User: The target is a pyridoxamine 5'-phosphate oxidase family protein from Tsukamurella.

Target sequence: MIRPHPIRTMSEQEAWQTVRAHRRARLVVAIDGRAEIFPIDYSVNRDLSIAFLTSPGRKLDCLEINPDCLLEIDVADDDHETAWSVIVRGAANRDVADDALARAMDGGAQTSLDYPKYDVVTITPTEISGRKFRLAAADTRLLLRSEEQSNCRNPRGAVQSELQC

Starting minibinder: GSDYDEDYPFSFEVGGIRINERDPTDPDELASFLRALFAAQLLLGRRSADEVRRALEESGLLERLRESGLSDEEIEELIDELVERYR

Predicted structure:
């Protein structure tokens, strides 16, 4: 078992570099003392607001109730057992400007031809922080087990043990 | 990329937090989910290791971690490390 190295606080600049360099986050919205977590693909607009494309559904319903949200960007360096966790707090709004989609695409957002109608959600950041740390041995085992289990993946819609590999 | 609600075929709940997953075959998900869960505790104003541990126990996630092959000691160390990361 490996003891982790000291946690290092990232500068704001390092944290933003991480956010700009990645495209996947977990959106967290708190509702009535509960929360929901959604994986999203985001882009960073030129003004540092953060955008994602979505359709009507659970994410928009949650953000209509509470626009205050959190993005967690989680990155690991496979070869060095290091990880970064960047947290962006902000307020989300459905962006109805005529150029909202164009701004998001300029920041790297991608659309699908199979889904030609999109709402753009824009998150206005209020806080950003980040930490770097070594992955614990337990984290490493989880990553390795997840990779092994992906060769024996569960059928969609079924609740199955991911340990069957 | 686009995010559609029909892309979340897998969900479960941990301590009042509903986790939606786009693709249950993604190999990064469980470790990444644990980090996102701790970030969600900050948003909910929950800051103590005891609160997080209790939520994990009540959700059944600790049993899922044990089924993945982690010992109780390894699980405890993982929780302590995650709490330290968000202090």
């Amino acid at each position: 078992m490996i003891r982790p190295h000291p946690i290092r606080t990232m500068s704001e600049q390092e944290a933003w570099q991480t956010v700009r360099a990645h495209r996947r986050a977990r959106l967290v919205v708190a509702i009535d003392g509960r929360a929901e977590i959604f994986p999203i693909d985001y882009s960073v607009n030129r003004d540092l607001s953060i955008a994602f494309l979505t359709s009507p559904g659970r994410k928009l319903d949650c953000l209509e109730i509470n626009p205050d949200c959190l993005l967690e960007i989680d990155v690991a360096d496979d070869d060095h057992e290091t990880a970064w966790s960047v947290i962006v707090r902000g307020a989300a709004n459905r962006d109805v400007a005529d150029d909202a989609l164009a701004r998001a695409m300029d920041g790297g957002a991608q659309t699908s031809l199979d889904y030609p109608k999109y709402d753009v959600v824009t998150i206005t950041p209020t806080e950003i922080s980040g930490r770097k740390f070594r992955l614990a041995a337990a984290d490493t085992r989880l990553l390795l087990r997840s990779e092994e289990q992906s060769n024996c993946r569960n059928p969609r819609g079924a609740v199955q043990s991911e340990l069957q590999c | 990329g686009s995010d559609y609600d029909e892309d979340y075929p897998f969900s479960f709940e941990v301590g009042g937090i509903r986790i939606n997953e786009r693709d249950p075959t993604d190999p990064d998900e469980l470790a990444s989910f644990l980090r996102a869960l701790f970030a969600a505790q900050l948003l909910l104003g929950r800051r103590s290791a005891d609160e997080v541990r209790r939520a994990l126990e009540e959700s059944g996630l600790l049993e899922r971690l044990r089924e993945s092959g982690l010992s109780d000691e390894e699980i405890e160390e993982l929780i302590d490390e995650l709490v330290e990361r968000y202090r």

Model: All structures and outcomes discussed here are computed predictions, not measurements.

User: With the starting design as the template, what do binder mutations A36L and R85K do? Ala36 rests against target Arg26 and Ile37. Arg85 touches target Ile7 and Phe133, pairs with Asp139, and hydrogen-bonds through its backbone to Arg131.

Model: Predicted binding is weaker, so the template stays. The binder shifts, Leu36 keeps the same neighbours, and Lys85 only rests against target Arg131. Binder Arg35 also loses its salt bridge to target Asp139. Crowding at position 36 or lysine's fit could be responsible.

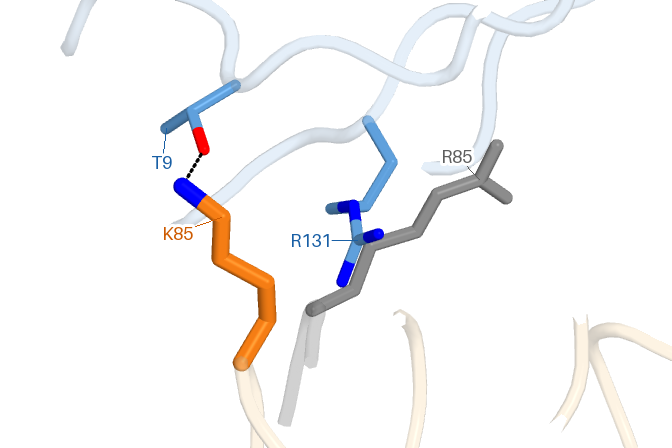
R85K near target Thr9 and Arg131, with the old side chain gray, the new one orange and target residues blue. In every panel, a dashed line is a polar contact in that particular model; a bond that most other predictions lack is treated as absent in the text.

User: What about S68L with G69Y? Ser68 grazes target Leu142 and Arg145, and the Gly69 backbone hydrogen-bonds to target Arg141.

Model: Predicted binding is about the same, and neither is kept. In a shifted pose, Leu68 lies against target Leu142 and Arg145, while Tyr69 simply preserves the backbone bond.

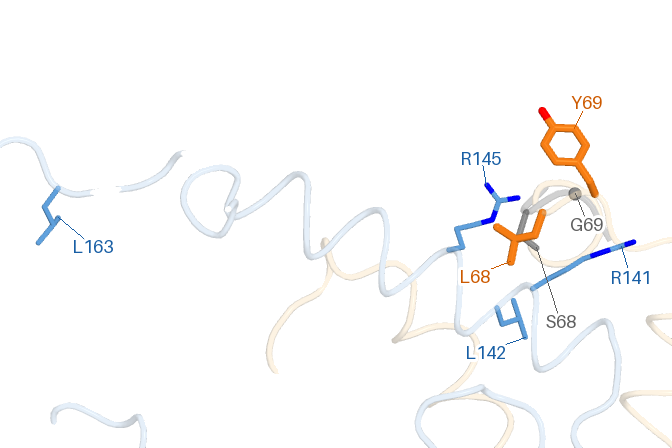
S68L and G69Y beside target Arg141, Leu142 and Arg145.

User: And E67D? Glu67 has no lasting contact with the target.

Model: The variant ties with the template in silico and is set aside. The pose moves, but Asp67 finds no partner either, which probably explains the tie.

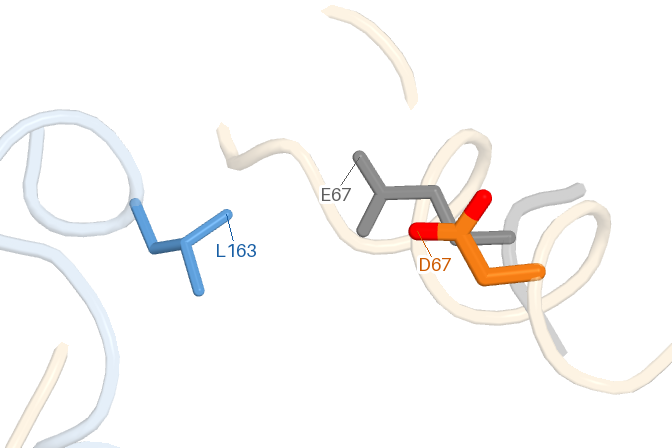
E67D with target Leu163.

User: How do L78V and E84D fare? Leu78 touches target Ala138, while Glu84 touches target Ile7 and bonds through its backbone to Arg131.

Model: They make little predicted difference, so the template stands. Val78 still reaches target Ala138 as the binder shifts. Asp84 loses both contacts, suggesting they are dispensable here.

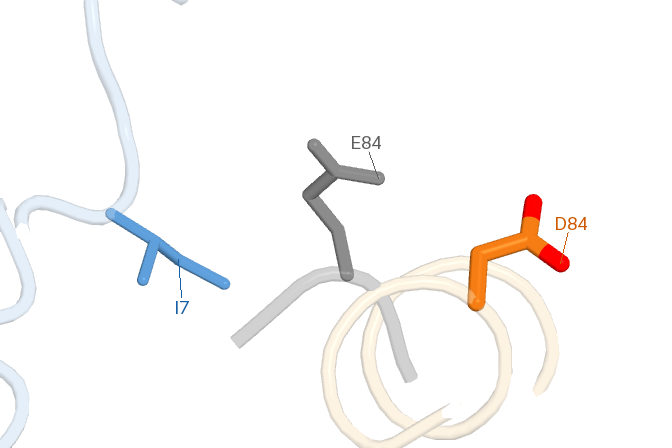
E84D with target Ile7.

User: What if L78Q puts a polar residue in place of that leucine beside target Ala138?

Model: Predicted binding holds level, and Leu78 stays. The pose changes and Gln78 has no stable partner, so this small hydrophobic contact seems to contribute little.

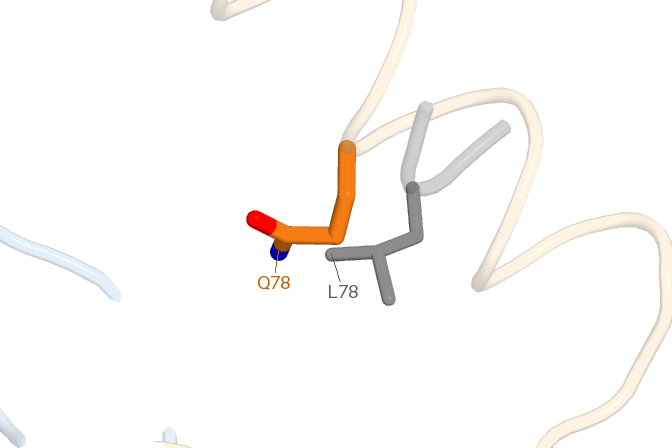
L78Q, with no target residue close enough to draw.

User: What does E81D do? Glu81 touches target Pro4 and lies near the similarly charged Asp139.

Model: It performs like the template in silico and is dropped. The binder shifts and Asp81 disengages. Relief of charge repulsion may offset the lost packing.

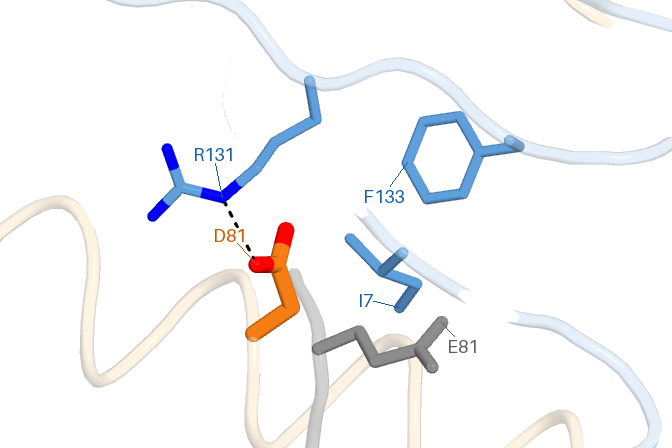
E81D with target Ile7, Arg131 and Phe133.

User: How about S68E with E74D? Ser68 skims target Leu142 and Arg145, and Glu74 forms a salt bridge with target Arg141.

Model: Predicted binding is essentially unchanged, and neither carries forward. In the altered pose, Glu68 only brushes target Arg145, and Asp74 loses the bridge. That bridge appears expendable, as solvent-exposed charge pairs often are.

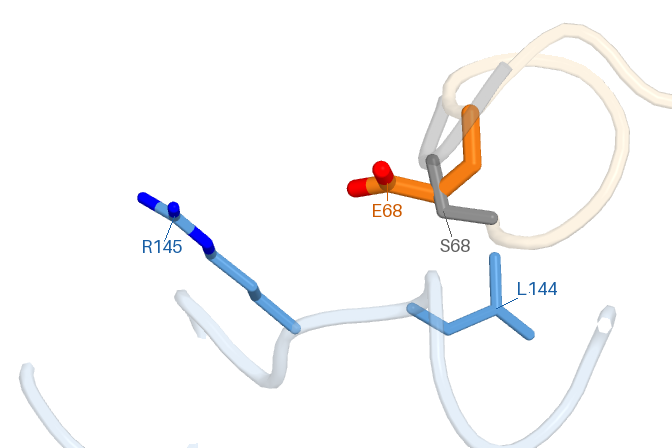
S68E near target Leu144 and Arg145.

User: And S68D alone, at that same lightly touching serine?

Model: The computed result is a tie, leaving the template as it is. Asp68 makes a salt bridge with target Arg145, but the cost of stripping water from the charges may cancel the gain.

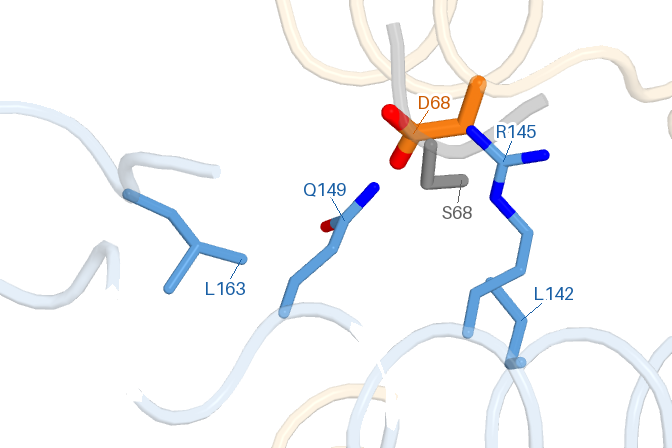
S68D among target Leu142, Arg145 and Gln149.

User: What happens with N20Y and A31L? Asn20, on the binder's second strand, hydrogen-bonds to target Glu36 and Ile37 and touches Phe38. Ala31, on its first helix, touches target Leu143.

Model: This variant outperforms in silico and becomes the template. Tyr20 keeps the bond to target Glu36 and the backbone pairing with Ile37, and lies against Glu36, Phe38 and Arg58. Leu31 reaches target Asp139 and Leu142. The pose shifts, with binder Asp7 engaging target Lys59 as binder Tyr8 lets go. Leucine may cover the target helix more fully than alanine, though either mutation could drive the gain.

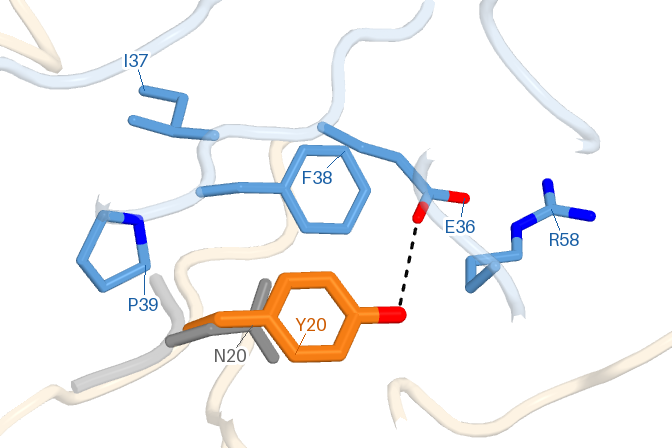
N20Y beside target Glu36, Ile37, Phe38 and Arg58.

User: What does S68N do on this template? Ser68 still only grazes target Leu142 and Arg145.

Model: Predicted binding is stronger, and the mutation is kept. Asn68 settles against both residues and hydrogen-bonds to Arg145, while binder Ser32 gains a bond to target Arg26. A compact amide may suit this partly polar site. However, leucine and aspartate also add contacts without benefit on the earlier template, so the background may matter.

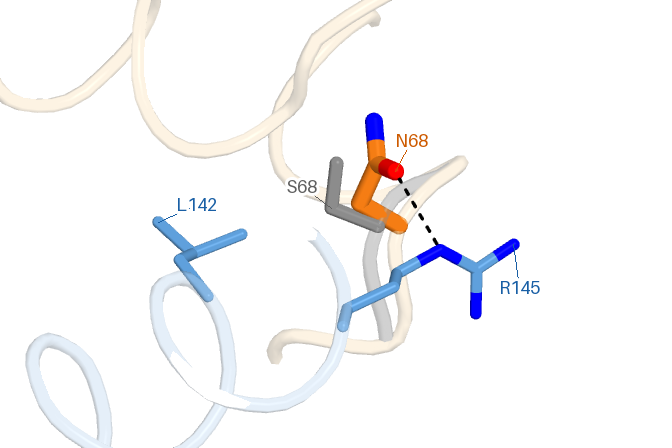
S68N with target Leu142 and Arg145.

User: What about Y20N with G45L? Tyr20 contacts target Glu36, Ile37 and Phe38. Gly45, ending the binder's first helix, has no consistent partner.

Model: The pair strengthens predicted binding and gives a new template. Leu45 nestles against target Gly33 and Arg34, Asn20 recovers its original bonds, and binder Tyr8 regains target Phe38, Pro39 and Lys59. The new leucine packing plausibly helps, although its effect is not isolated. Tyrosine at position 20 is evidently unnecessary.

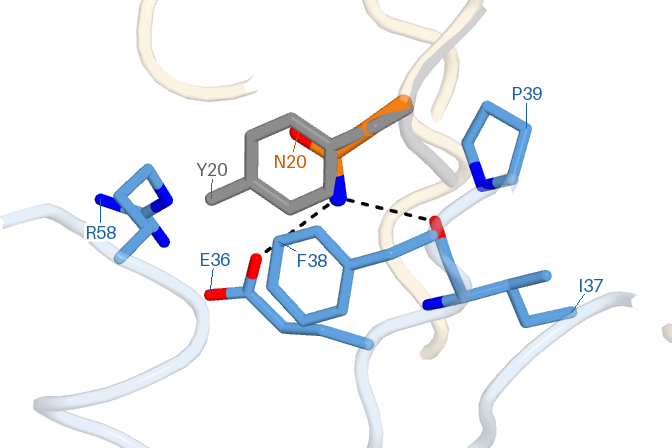
Y20N beside target Glu36, Ile37, Phe38 and Pro39.

User: How do E6D and N20S compare? Glu6 hydrogen-bonds to target Ser55 and touches Gly57, and Asn20 bonds to target Glu36 and Ile37.

Model: They match the template in silico and are not adopted. Asp6 pairs with target Lys59 instead. Ser20 keeps the backbone pairing with target Ile37 and contact with Phe38. Every residue tried at position 20 shares those features, which may matter more than side-chain bonds.

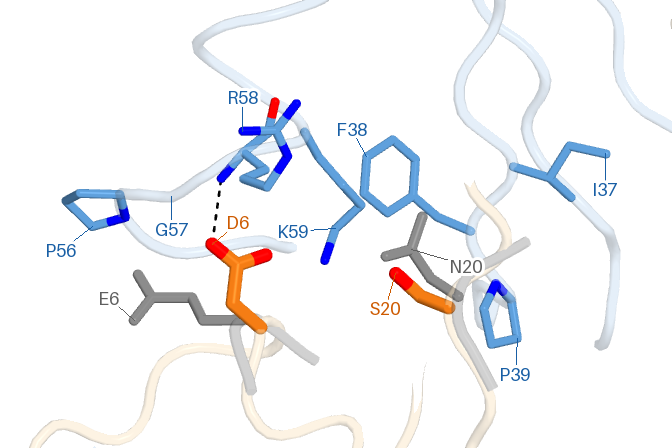
E6D and N20S with target Ile37, Phe38, Gly57 and Lys59.

User: And D3K? Asp3 sits in a binder loop without a regular target contact.

Model: Predicted binding hardly moves, so Asp3 stays. Lys3 merely brushes target Tyr115, probably too peripheral for the charge reversal to count.

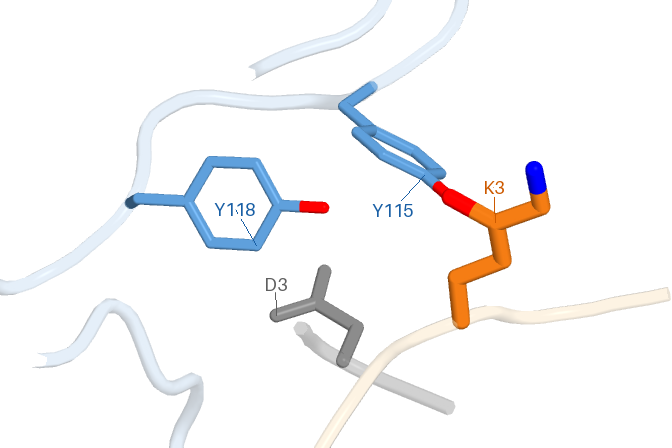
D3K near target Tyr115 and Tyr118.

User: What about E13Q? Glu13, on the binder's first strand, forms a salt bridge with target Arg34.

Model: The prediction is much the same, and the template is retained. Gln13 makes no persistent contact, so this bridge also looks optional.

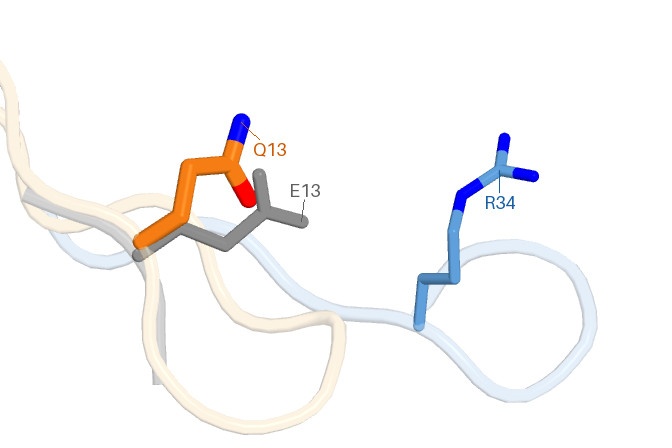
E13Q with target Arg34.

User: What do E84D and R85Y do together? Both old residues bond through their backbones to target Arg131, and Arg85 also contacts target Phe133 and Asp139.

Model: The variant underperforms in silico and is discarded. Asp84 makes only glancing contacts. Tyr85 spreads over target Ile7, Ser85, Arg131 and Phe133 but lacks the Asp139 bridge, and binder Arg87 loses its bond to target Arg131. Since E84D is tolerated in an earlier pair, suspicion falls on the bulky ring, despite its added contacts.

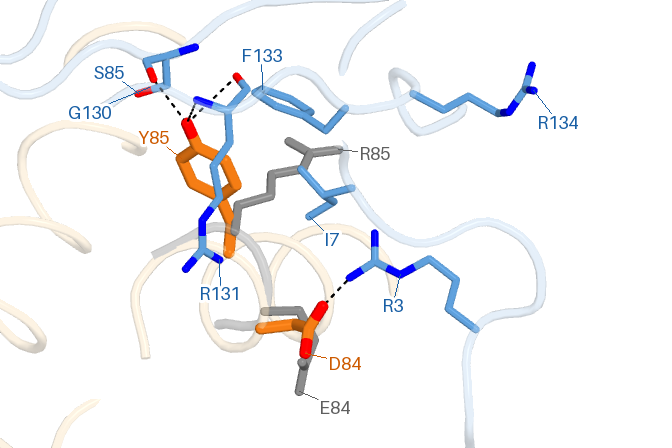
R85Y and E84D among target Ile7, Ser85, Arg131 and Phe133.

User: How about T25N and D26S? Thr25 skims target Gln149, and Asp26 hydrogen-bonds to target Ser146.

Model: Predicted binding is comparable, and neither is kept. Both new residues graze target Gln149, while binder Asp28 takes over the bond to target Ser146, possibly compensating.

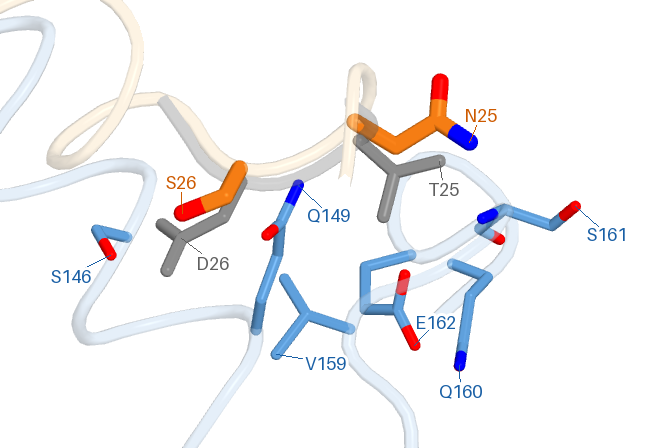
T25N and D26S near target Ser146 and Gln149.

User: What follows from D3P with R35L? Asp3 has no firm partner, whereas Arg35 touches target Phe133 and bridges to Asp74 and Asp139.

Model: The variant draws level in silico, so the template remains. Leu35 touches target Asp74 without either bridge, and Pro3 brushes target Asp41 and Ser112. New contacts from binder Ser2 and Tyr4 may mask a loss.

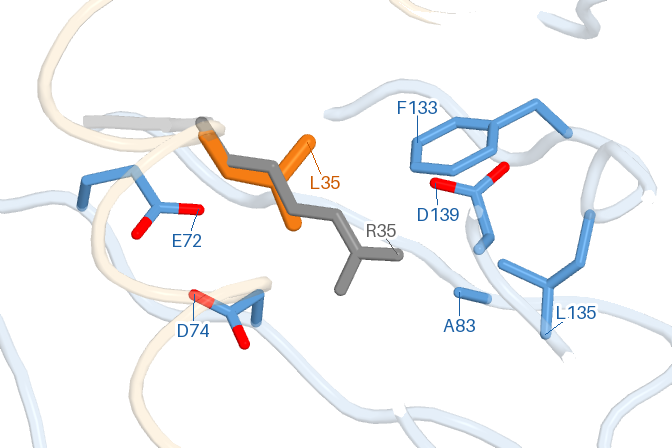
R35L among target Asp74, Phe133 and Asp139.

User: And L78I with R85L? Leu78 touches target Ala138, and Arg85 engages target Arg131, Phe133 and Asp139.

Model: There is no clear change in predicted binding, and neither is adopted. Ile78 keeps its contact, while Leu85 lies against target Ile7, Arg131 and Phe133. The Asp139 bridge disappears here too, as does binder Arg87's bond to target Arg131, so those losses alone do not explain the lysine and tyrosine variants. Shape or the accompanying mutations may decide.

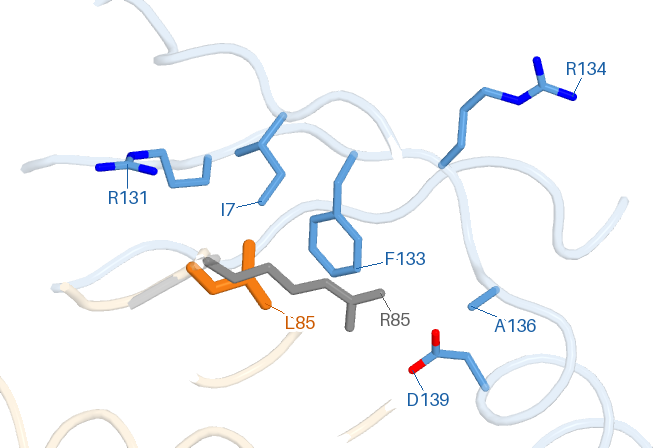
R85L among target Ile7, Arg131, Phe133 and Asp139.

User: Which design is best overall?

Model: The template carrying A31L, G45L and S68N, which far outperforms the start in silico and has a confidently predicted interface.

Its sequence is: GSDYDEDYPFSFEVGGIRINERDPTDPDELLSFLRALFAAQLLLLRRSADEVRRALEESGLLERLRENGLSDEEIEELIDELVERYR

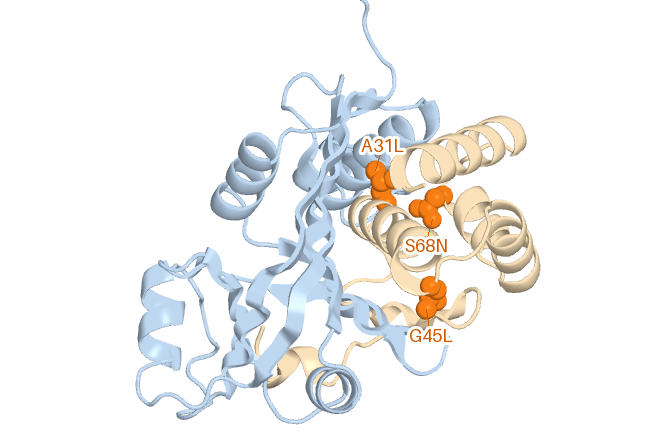
The final complex, with the target pale blue, the binder pale orange and side chains that differ from the start as orange spheres.

User: What does this target want from a binder?

Model: The predictions favor a binder strand, here Gly16 to Asn20, whose backbone pairs with target Ala35 and Ile37. Alongside it, binder Tyr8 lays an aromatic ring on target Phe38 and Pro39, and hydrophobic binder residues Ile17, Phe33, Leu43 and Leu44 cover the target's sheet, though no mutation tests these side chains.

The favored additions are leucine at binder position 31 against target Leu142 and Leu143, leucine at 45 against target Gly33 and Arg34, and asparagine at 68 beside target Leu142 and Arg145. Only the asparagine's benefit is shown by a single mutation.

Individual salt bridges seem to count for less, and binder positions 3, 67, 78 and 81 tolerate the changes tried without gaining from them. The predictions favor keeping a small alanine at binder position 36 and arginine, or possibly leucine, at 85, while avoiding A36L with R85K and E84D with R85Y.